Engineer: The target is a Nudix hydrolase domain-containing protein from Enterococcus: MLNKKRVAGTVILTLHDGTKKFLLHKEGDNVKLLTVELSEEQTGLASALQLLKERVHLDVTTIELVELTSGYENNQKVPLFVFEMVEDEWSNQLPSEFHWGNTSSFQHTIQQFKIEGLPYF

The starting binder is a nanobody: QVQLQESGGGLVQSGGSLRLSCAASRNGFRINRWGWYRQAPGNQRELVASISFLGITEYVDSVKGRFTISRDIAENTVYLQMNSLNPEDTAVYYCKGGRWSFDGPLAYWGKGTQVTVSS

Structure prediction before any mutation:
């Protein structure tokens, strides 16, 4: 089986009352970070944004990138793009495989991803 | 341009504690990730601790369990609590702040604050 490079993504949603929610992917009984195969013709950032627009149905024109880090999925190092946005009409209409998780659910998911810090820029 | 200013350094006896602070100027430019670095004379500057926007922390092995990094997003400020200090911790400590943009990462350094641990 070919090992294809993947990127991961999530979105921190700020509700109008200030509450934070986190974009998660329900895969069977498991909740995980969203992932997409890296295209030979796109950057990791472009692939992550395309995933959010086309599969998650978010309005990416209002999104900001707030973190690029990495973690591990199936013993492979995977870049993680973290975005933030404020809730809008699209954020309330996610396809059934995605949902907005609370902080506890997100922390659990992130711990399983084994995030590595970025020590420097 | 963002300006970073450290404070809290000084002279302390071995086994003692210090708390460093670093604040960014308030110009509407939020720092999304922070790091503390240190440099002893004759050595390269080394990462001590970092904290991501998500709150995920990393530490160099020599300070794990003794140092704690934290931040206040609203005040655009990072802290380093340093406990059980020993003479090998003597160095100038620098804060580094960064953020991502679609055009790439941006990073800023403070001027440094001296920490001296006497035996």
């Amino acid at each position: 089986m070919l090992n294809k490079k993947r990127v991961a993504g999530t979105v921190i949603l700020t509700l109008h009352d200030g509450t934070k929610k986190f974009l998660l992917h329900k895969e069977g009984d498991n909740v995980k970070l969203l992932t997409v195969e890296l295209s030979e013709e796109q950057t990791g950032l472009a692939s992550a944004l395309q995933l959010l627009k086309e599969r998650v149905h978010l309005d990416v024109t209002t999104i900001e990138l707030v973190e690029l880090t990495s973690g591990y999925e199936n013993n492979q190092k995977v870049p993680l793009f973290v975005f933030e946005m404020v809730e809008d009409e699209w954020s309330n209409q996610l396809p059934s495989e995605f949902h907005w998780g609370n902080t506890s659910s997100f922390q659990h998911t992130i711990q399983q991803f084994k995030i590595e810090g970025l020590p420097y820029f | 341009q963002v300006q970073l200013q450290e404070s809290g350094g000084g002279l302390v006896q071995s086994g003692g504690s210090l708390r460093l602070s670093c604040a960014a100027s308030r110009n509407g430019f939020r720092i999304n990730r922070w790091g503390w670095y240190r440099q002893a004379p004759g050595n390269q500057r080394e990462l001590v601790a970092s904290i991501s926007f998500l709150g995920i922390t990393e530490y160099v092995d020599s300070v794990k369990g003794r140092f704690t990094i934290s931040r206040d997003i609203a005040e655009n400020t990072v802290y380093l609590q340093m406990n059980s200090l020993n003479p090998e911790d003597t160095a100038v400590y620098y804060c580094k702040g960064g953020r991502w943009s679609f055009d790439g990462p941006l990073a800023y350094w403070g001027k440094g604050t001296q920490v001296t641990v006497s035996s």

What is the site like?

Analyst: Target strands supply hydrophobic I12, L65, V66, L68 and V82 alongside acidic E64, E67 and E84. Helices add L45, F106 and I110, and the tail runs from I115 to F121. Numbering is sequential along each chain, not an antibody scheme. Every structure and binding outcome here is computed, not measured.

Engineer: Each variant builds on the parent, the best design so far. Changes name binder residues, and their contacts are target residues. In CDR3, G98 only grazes F121. Would G98L be preferred over the parent?

Analyst: Yes, it is predicted to bind better and becomes the parent. L98 makes no steady contact, but binder R33 gains a salt bridge to E67, so the benefit may be indirect, through loop shape.

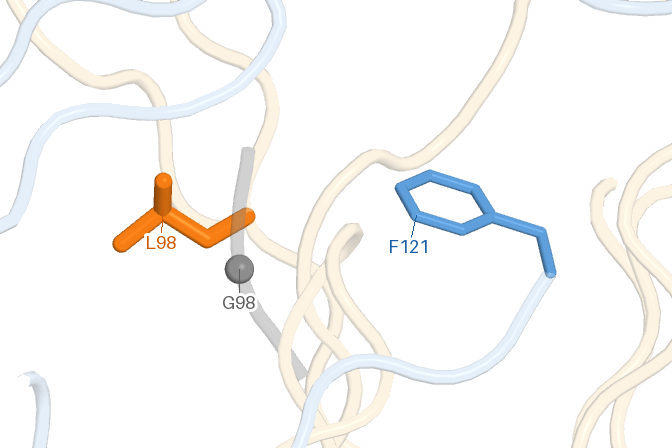
G98L near target F121, with the old side chain gray, the new one orange and target residues blue. Here and below, any dashes link polar atoms that lie close in one sampled model; the text follows the consensus of the predictions, so the two can differ.

Engineer: F53 in CDR2 lies against I12, V66 and E67, with a backbone hydrogen bond to E67. F102 in CDR3 rests on L45. What consequence do F53Y and F102L have together?

Analyst: Predicted binding is about unchanged, so the parent stays. Y53 trades its E67 contacts for a hydrogen bond to E84, while L102 hardly reaches L45. Gains and losses may cancel.

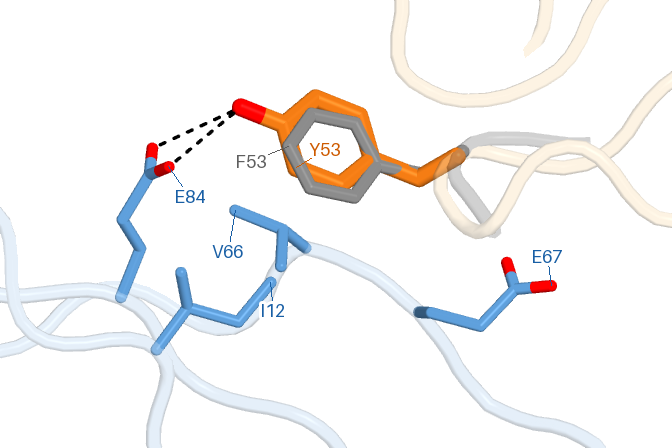
F53Y with target I12, V66, E67 and E84.

Engineer: R99 in CDR3 forms a salt bridge with E64. Does R99Y bind more tightly or more loosely in the model?

Analyst: Far more loosely, with no reliable pose, and it is dropped. Tyrosine cannot supply the positive charge, which probably matters beside this acidic strand.

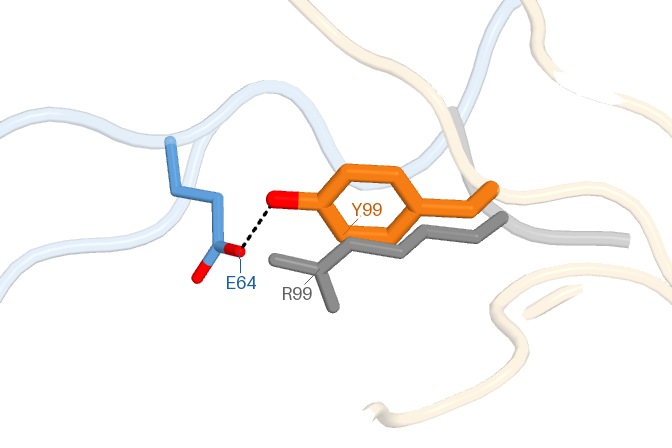
R99Y with target E64.

Engineer: R30 in CDR1 pairs with E64 and E84. L54 in CDR2 contacts E67, V82, F106 and F121, and bonds to Y120 backbone to backbone. Do R30H and L54H push affinity up or down?

Analyst: Sharply down in the prediction, leaving no trustworthy pose, so the parent stays. Histidine is a short, mostly neutral substitute for arginine and a polar one for leucine. Either could be responsible.

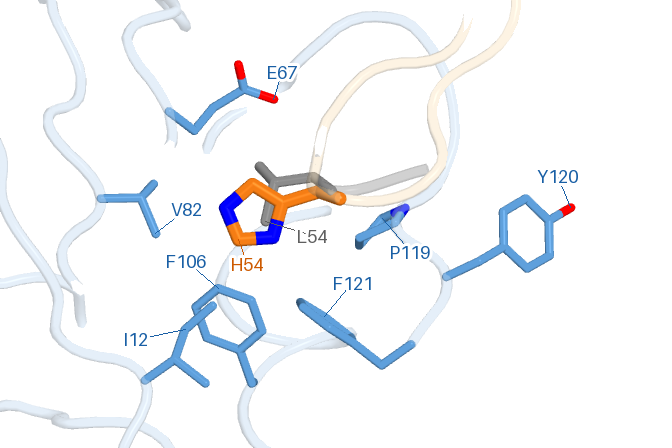
L54H laid onto the parent's pose, with target E67, V82, F106, Y120 and F121.

Engineer: N32 in CDR1 leans on V66, and S52 in CDR2 hydrogen-bonds to E67. Are N32D and S52D worth it?

Analyst: Probably not. Predicted binding falls steeply, no convincing pose emerges, and both are discarded. Adding two carboxylates near E67 plausibly causes repulsion.

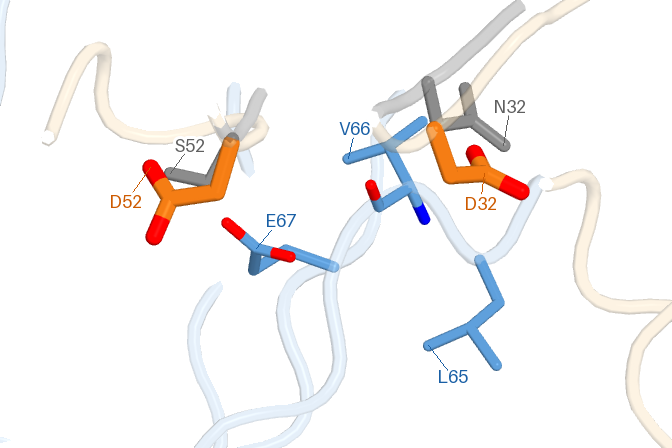
N32D and S52D laid onto the parent's pose, with target L65, V66 and E67.

Engineer: R33 in CDR1 has that salt bridge to E67, and W100 in CDR3 covers L65 through L68. Tell me whether R33D with W100F leaves binding better or worse.

Analyst: Better, by prediction, and both carry forward. F100 keeps the same partners. D33 sits close to the like charge of E67, but packs against L118 and F121, while binder S52 reaches L118 and binder P105 reaches Y120. Closer packing on the tail may outweigh the repulsion, though neither change is tested alone.

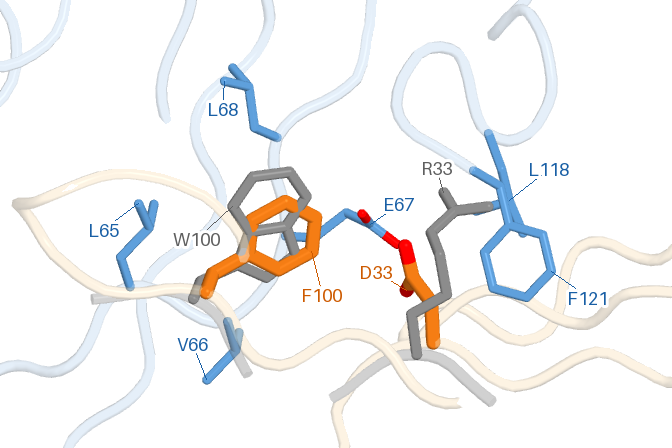
W100F and R33D with target L65 through L68, L118 and F121.

Engineer: Take the reversals D33R and F100W, plus F53Y and I56N. F53 still meets I12, V66 and E67, and I56 in CDR2 rests on I115. Would that variant be preferred?

Analyst: No, the parent is predicted to bind far better and stays. R33 regains its salt bridge, Y53 bonds to E84, and W100 covers the same stretch. However, N56 only brushes I115 and L118, and binder L98 and P105 lose Y120. Extra polar bonds apparently cannot replace hydrophobic packing on the tail.

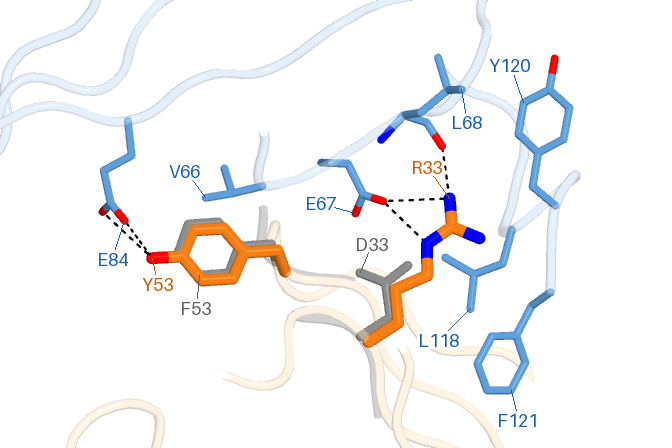
D33R and F53Y with target V66, E67, L68, E84, L118 and F121.

Engineer: S52 now touches L118, and I56 touches I115. What do S52N and I56F do to binding?

Analyst: It is predicted to strengthen, making this the parent. N52 contacts both E67 and L118 without adding charge, and F56 spans I110 and I115. The larger ring probably covers more of that hydrophobic patch, though the two changes share the credit.

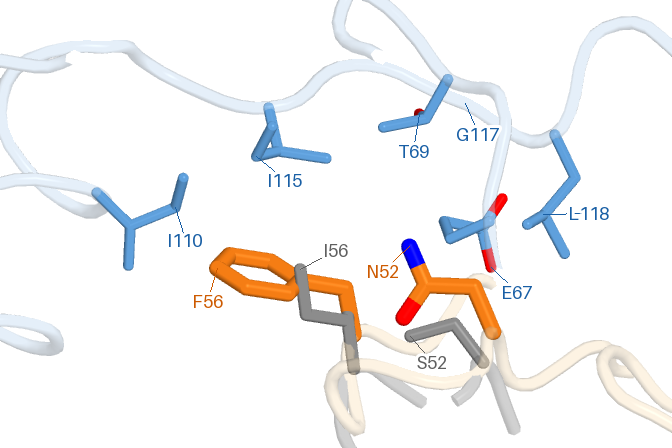
S52N and I56F with target E67, I110, I115 and L118.

Engineer: With F53 still against I12, V66 and E67, is F53Y alone expected to bind more tightly or more loosely?

Analyst: Neither; it looks about equal, so the parent stands. Y53 keeps the backbone bond to E67 and adds a hydrogen bond to E84, but loses packing on E67. The new bond may merely repay the cost of taking both polar groups out of water.

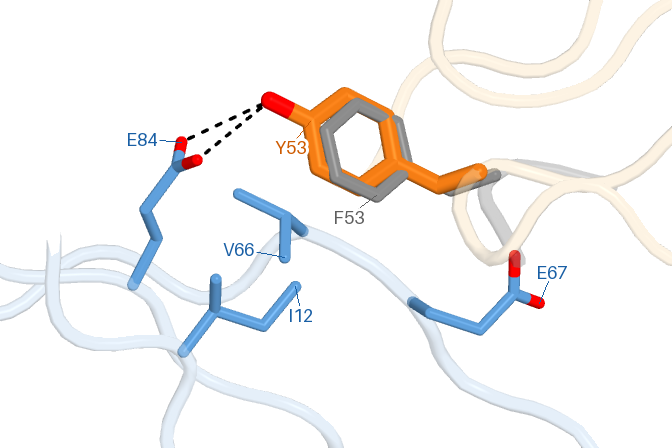
F53Y with target I12, V66, E67 and E84.

Engineer: R30 still pairs with E64 and E84, while S101 in CDR3 skims L65. Do R30S and S101N move affinity up or down?

Analyst: Far down, as modelled, and neither is kept. S30 has no stable contact, while N101 skims L65 as before. The lost salt bridges are the likelier cause, consistent with the histidine variant.

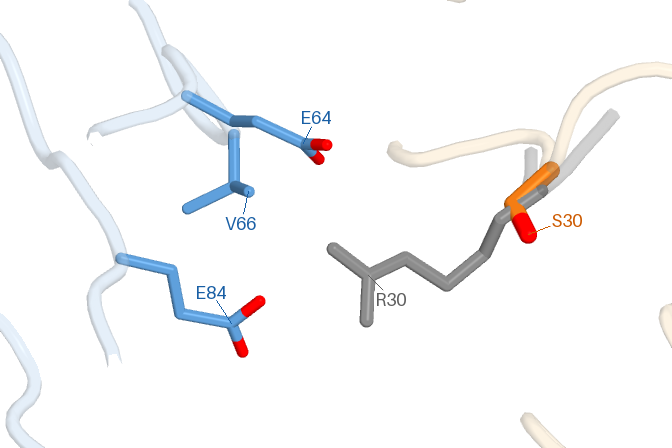
R30S with target E64, V66 and E84.

Engineer: S50 in CDR2 touches L118, R99 now only grazes E64, S101 skims L65, and F102 nestles among L45, L49, I63, L65 and F83. Is combining S50D, R99Y, S101R and F102L worthwhile?

Analyst: Probably not; a large loss is predicted, and the parent stays. D50 shifts to Y120, Y99 holds nothing steadily, and R101 still only skims L65. L102 scarcely reaches L45 and L65, and binder D33 and K96 lose F121. Both hydrophobic anchors seem loosened, but no single change can be blamed.

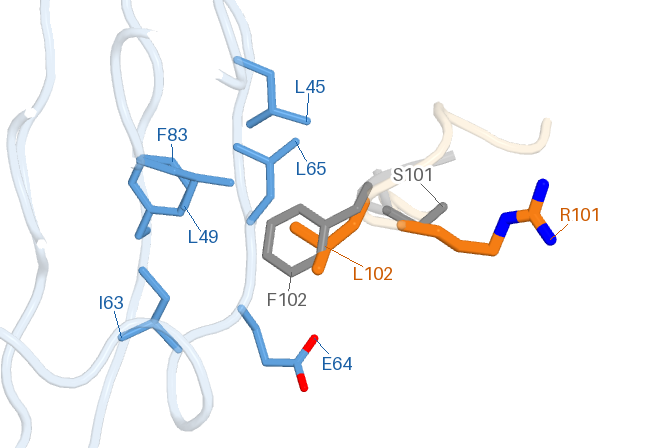
F102L and S101R with target L45, L49, I63, L65 and F83.

Engineer: G35 in CDR1 lightly touches F121, and F102 fills that same pocket. Do G35D and F102L leave binding better or worse?

Analyst: Worse in the prediction, so both are dropped. D35 finds no lasting partner, L102 retains only L45, and binder D33 loses F121. Leucine may underfill the pocket, which could have mattered less earlier, when F102 touched only L45. The new charge near F121 is also suspect.

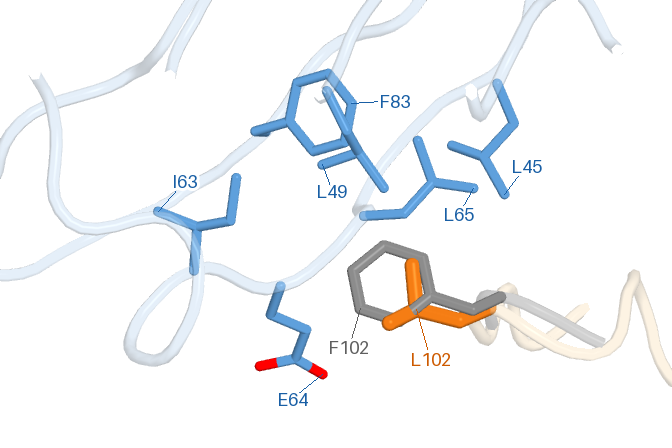
F102L with target L45, L49, I63, L65 and F83.

Engineer: Consider R30K, W34M, F53Y and S101T. R30 pairs with E64 and E84, W34 in CDR1 grazes F121, and F53 and S101 sit as before. Would this be preferred?

Analyst: Yes, it is expected to bind better, and all four carry forward. K30 keeps the E84 salt bridge, Y53 bonds to E84, and M34 and T101 remain marginal contacts. Binder N32 and framework Y37 gain hydrogen bonds to the backbones of V66 and F121, respectively. F53Y alone was neutral, so the gain probably needs the other changes, perhaps through better seating.

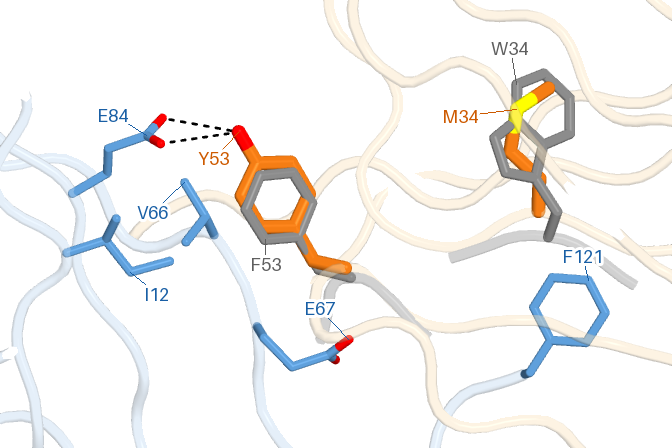
F53Y and W34M with target I12, V66, E67, E84 and F121.

Engineer: D33 sits near E67 and against L118 and F121. K96 in CDR3 packs on F121 and bonds to its backbone. What follows from D33N with K96R?

Analyst: Much weaker predicted binding, so the parent stays. N33 only brushes P119, R96 hardly meets F121, and framework Y37 and L47 both lose F121. Any relief from repulsion seems outweighed by dislodging the tail, perhaps because arginine's broad head fits poorly.

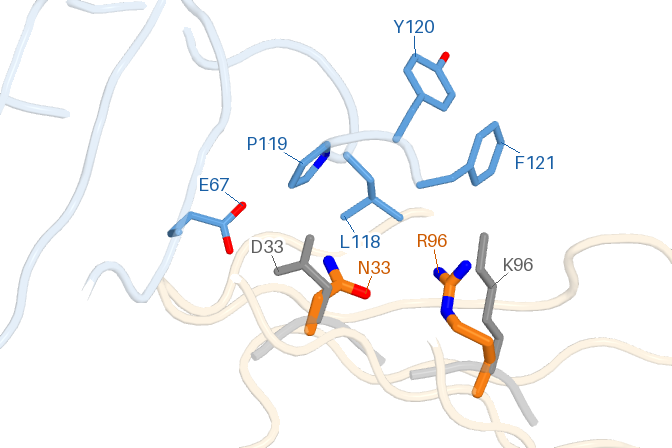
D33N and K96R with target E67, L118, P119 and F121.

Engineer: N32 rests on V66 and bonds to its backbone, while G35 grazes F121. Do N32Q and G35P tighten or loosen the modelled binding?

Analyst: They loosen it greatly and are discarded. Q32 touches V66 without the bond, and P35 just brushes P119. Binder D33 and Y37 lose F121, which binder F100 and P105 now contact. Proline may distort the backbone and shift the tail.

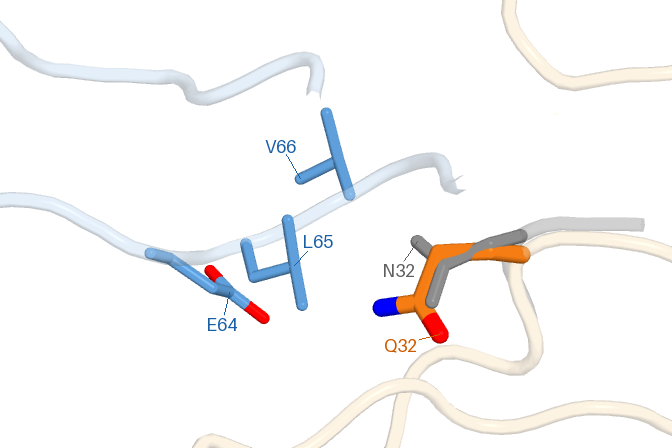
N32Q with target E64, L65 and V66.

Engineer: F29 in CDR1 has no steady target contact, and N32 still holds V66. Do F29V and N32G send affinity up or down?

Analyst: Up, in the prediction, giving a new parent. V29 makes no steady contact either, and G32 only grazes V66 and E67, but binder K30 now packs against E64, V66 and E84. Smaller residues may let CDR1 settle closer, and the N32 bond appears dispensable.

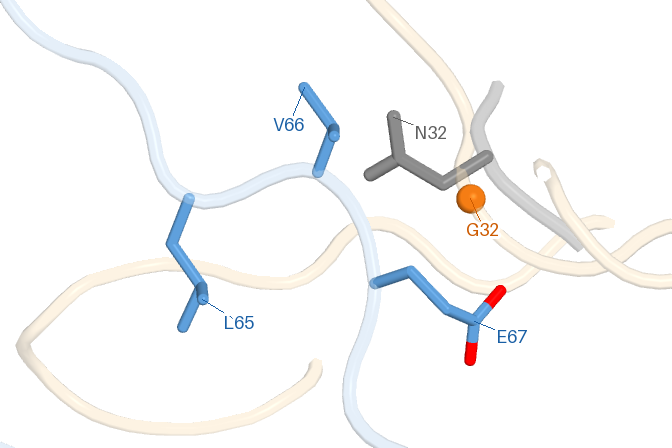
N32G with target L65, V66 and E67.

Engineer: K30 has those contacts and its E84 salt bridge, and F100 covers L65 through L68 plus Y120. Are K30R and F100W worth making?

Analyst: Probably not; binding is predicted to fall, so the parent stays. R30 keeps the salt bridge but loses packing on E84, and W100 has the same partners. Such similar contacts don't explain the drop.

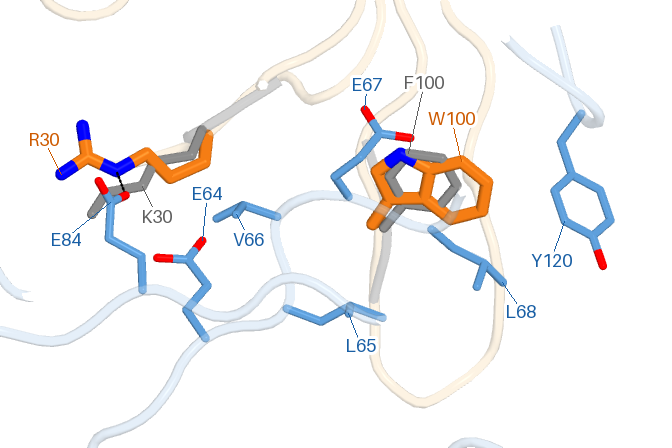
F100W and K30R with target E64 through L68, E84 and Y120.

Engineer: Which design is best overall?

Analyst: The variant that added F29V and N32G, with a confident modelled interface and far better predicted binding than the start: QVQLQESGGGLVQSGGSLRLSCAASRNGVKIGDMGWYRQAPGNQRELVASINYLGFTEYVDSVKGRFTISRDIAENTVYLQMNSLNPEDTAVYYCKGLRFTFDGPLAYWGKGTQVTVSS

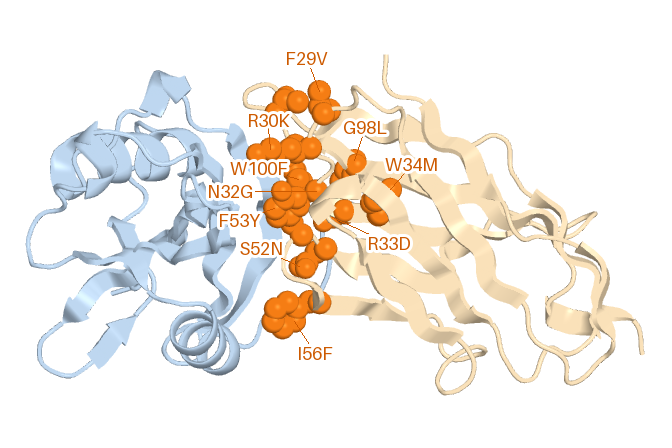
The final complex, target pale blue and binder pale orange, with side chains that differ from the start as orange spheres.

Engineer: What does this target want from a binder?

Analyst: The predictions favor hydrophobic coverage, with phenylalanine at binder 100 over L65 through L68, at 102 against L45 and L65, and at 56 on I110 and I115. They suit leucine at 54 against V82 and F106, and either phenylalanine or tyrosine at 53. Near the acidic strands, they favor a positive residue at 30 facing E84, with lysine in the best design, and keeping R99. Binder D33, Y37, L47, S50, K96 and L98 together cradle the target's F121, with N52 and E58 on L118.

They argue against removing the positive charge at 30 or 99, adding acids at 32 and 52 together, making 54 or 56 polar, replacing G35 with aspartate or proline, or shrinking F102 once it fills its pocket. Most of these changes came in combinations, so individual roles remain inferences.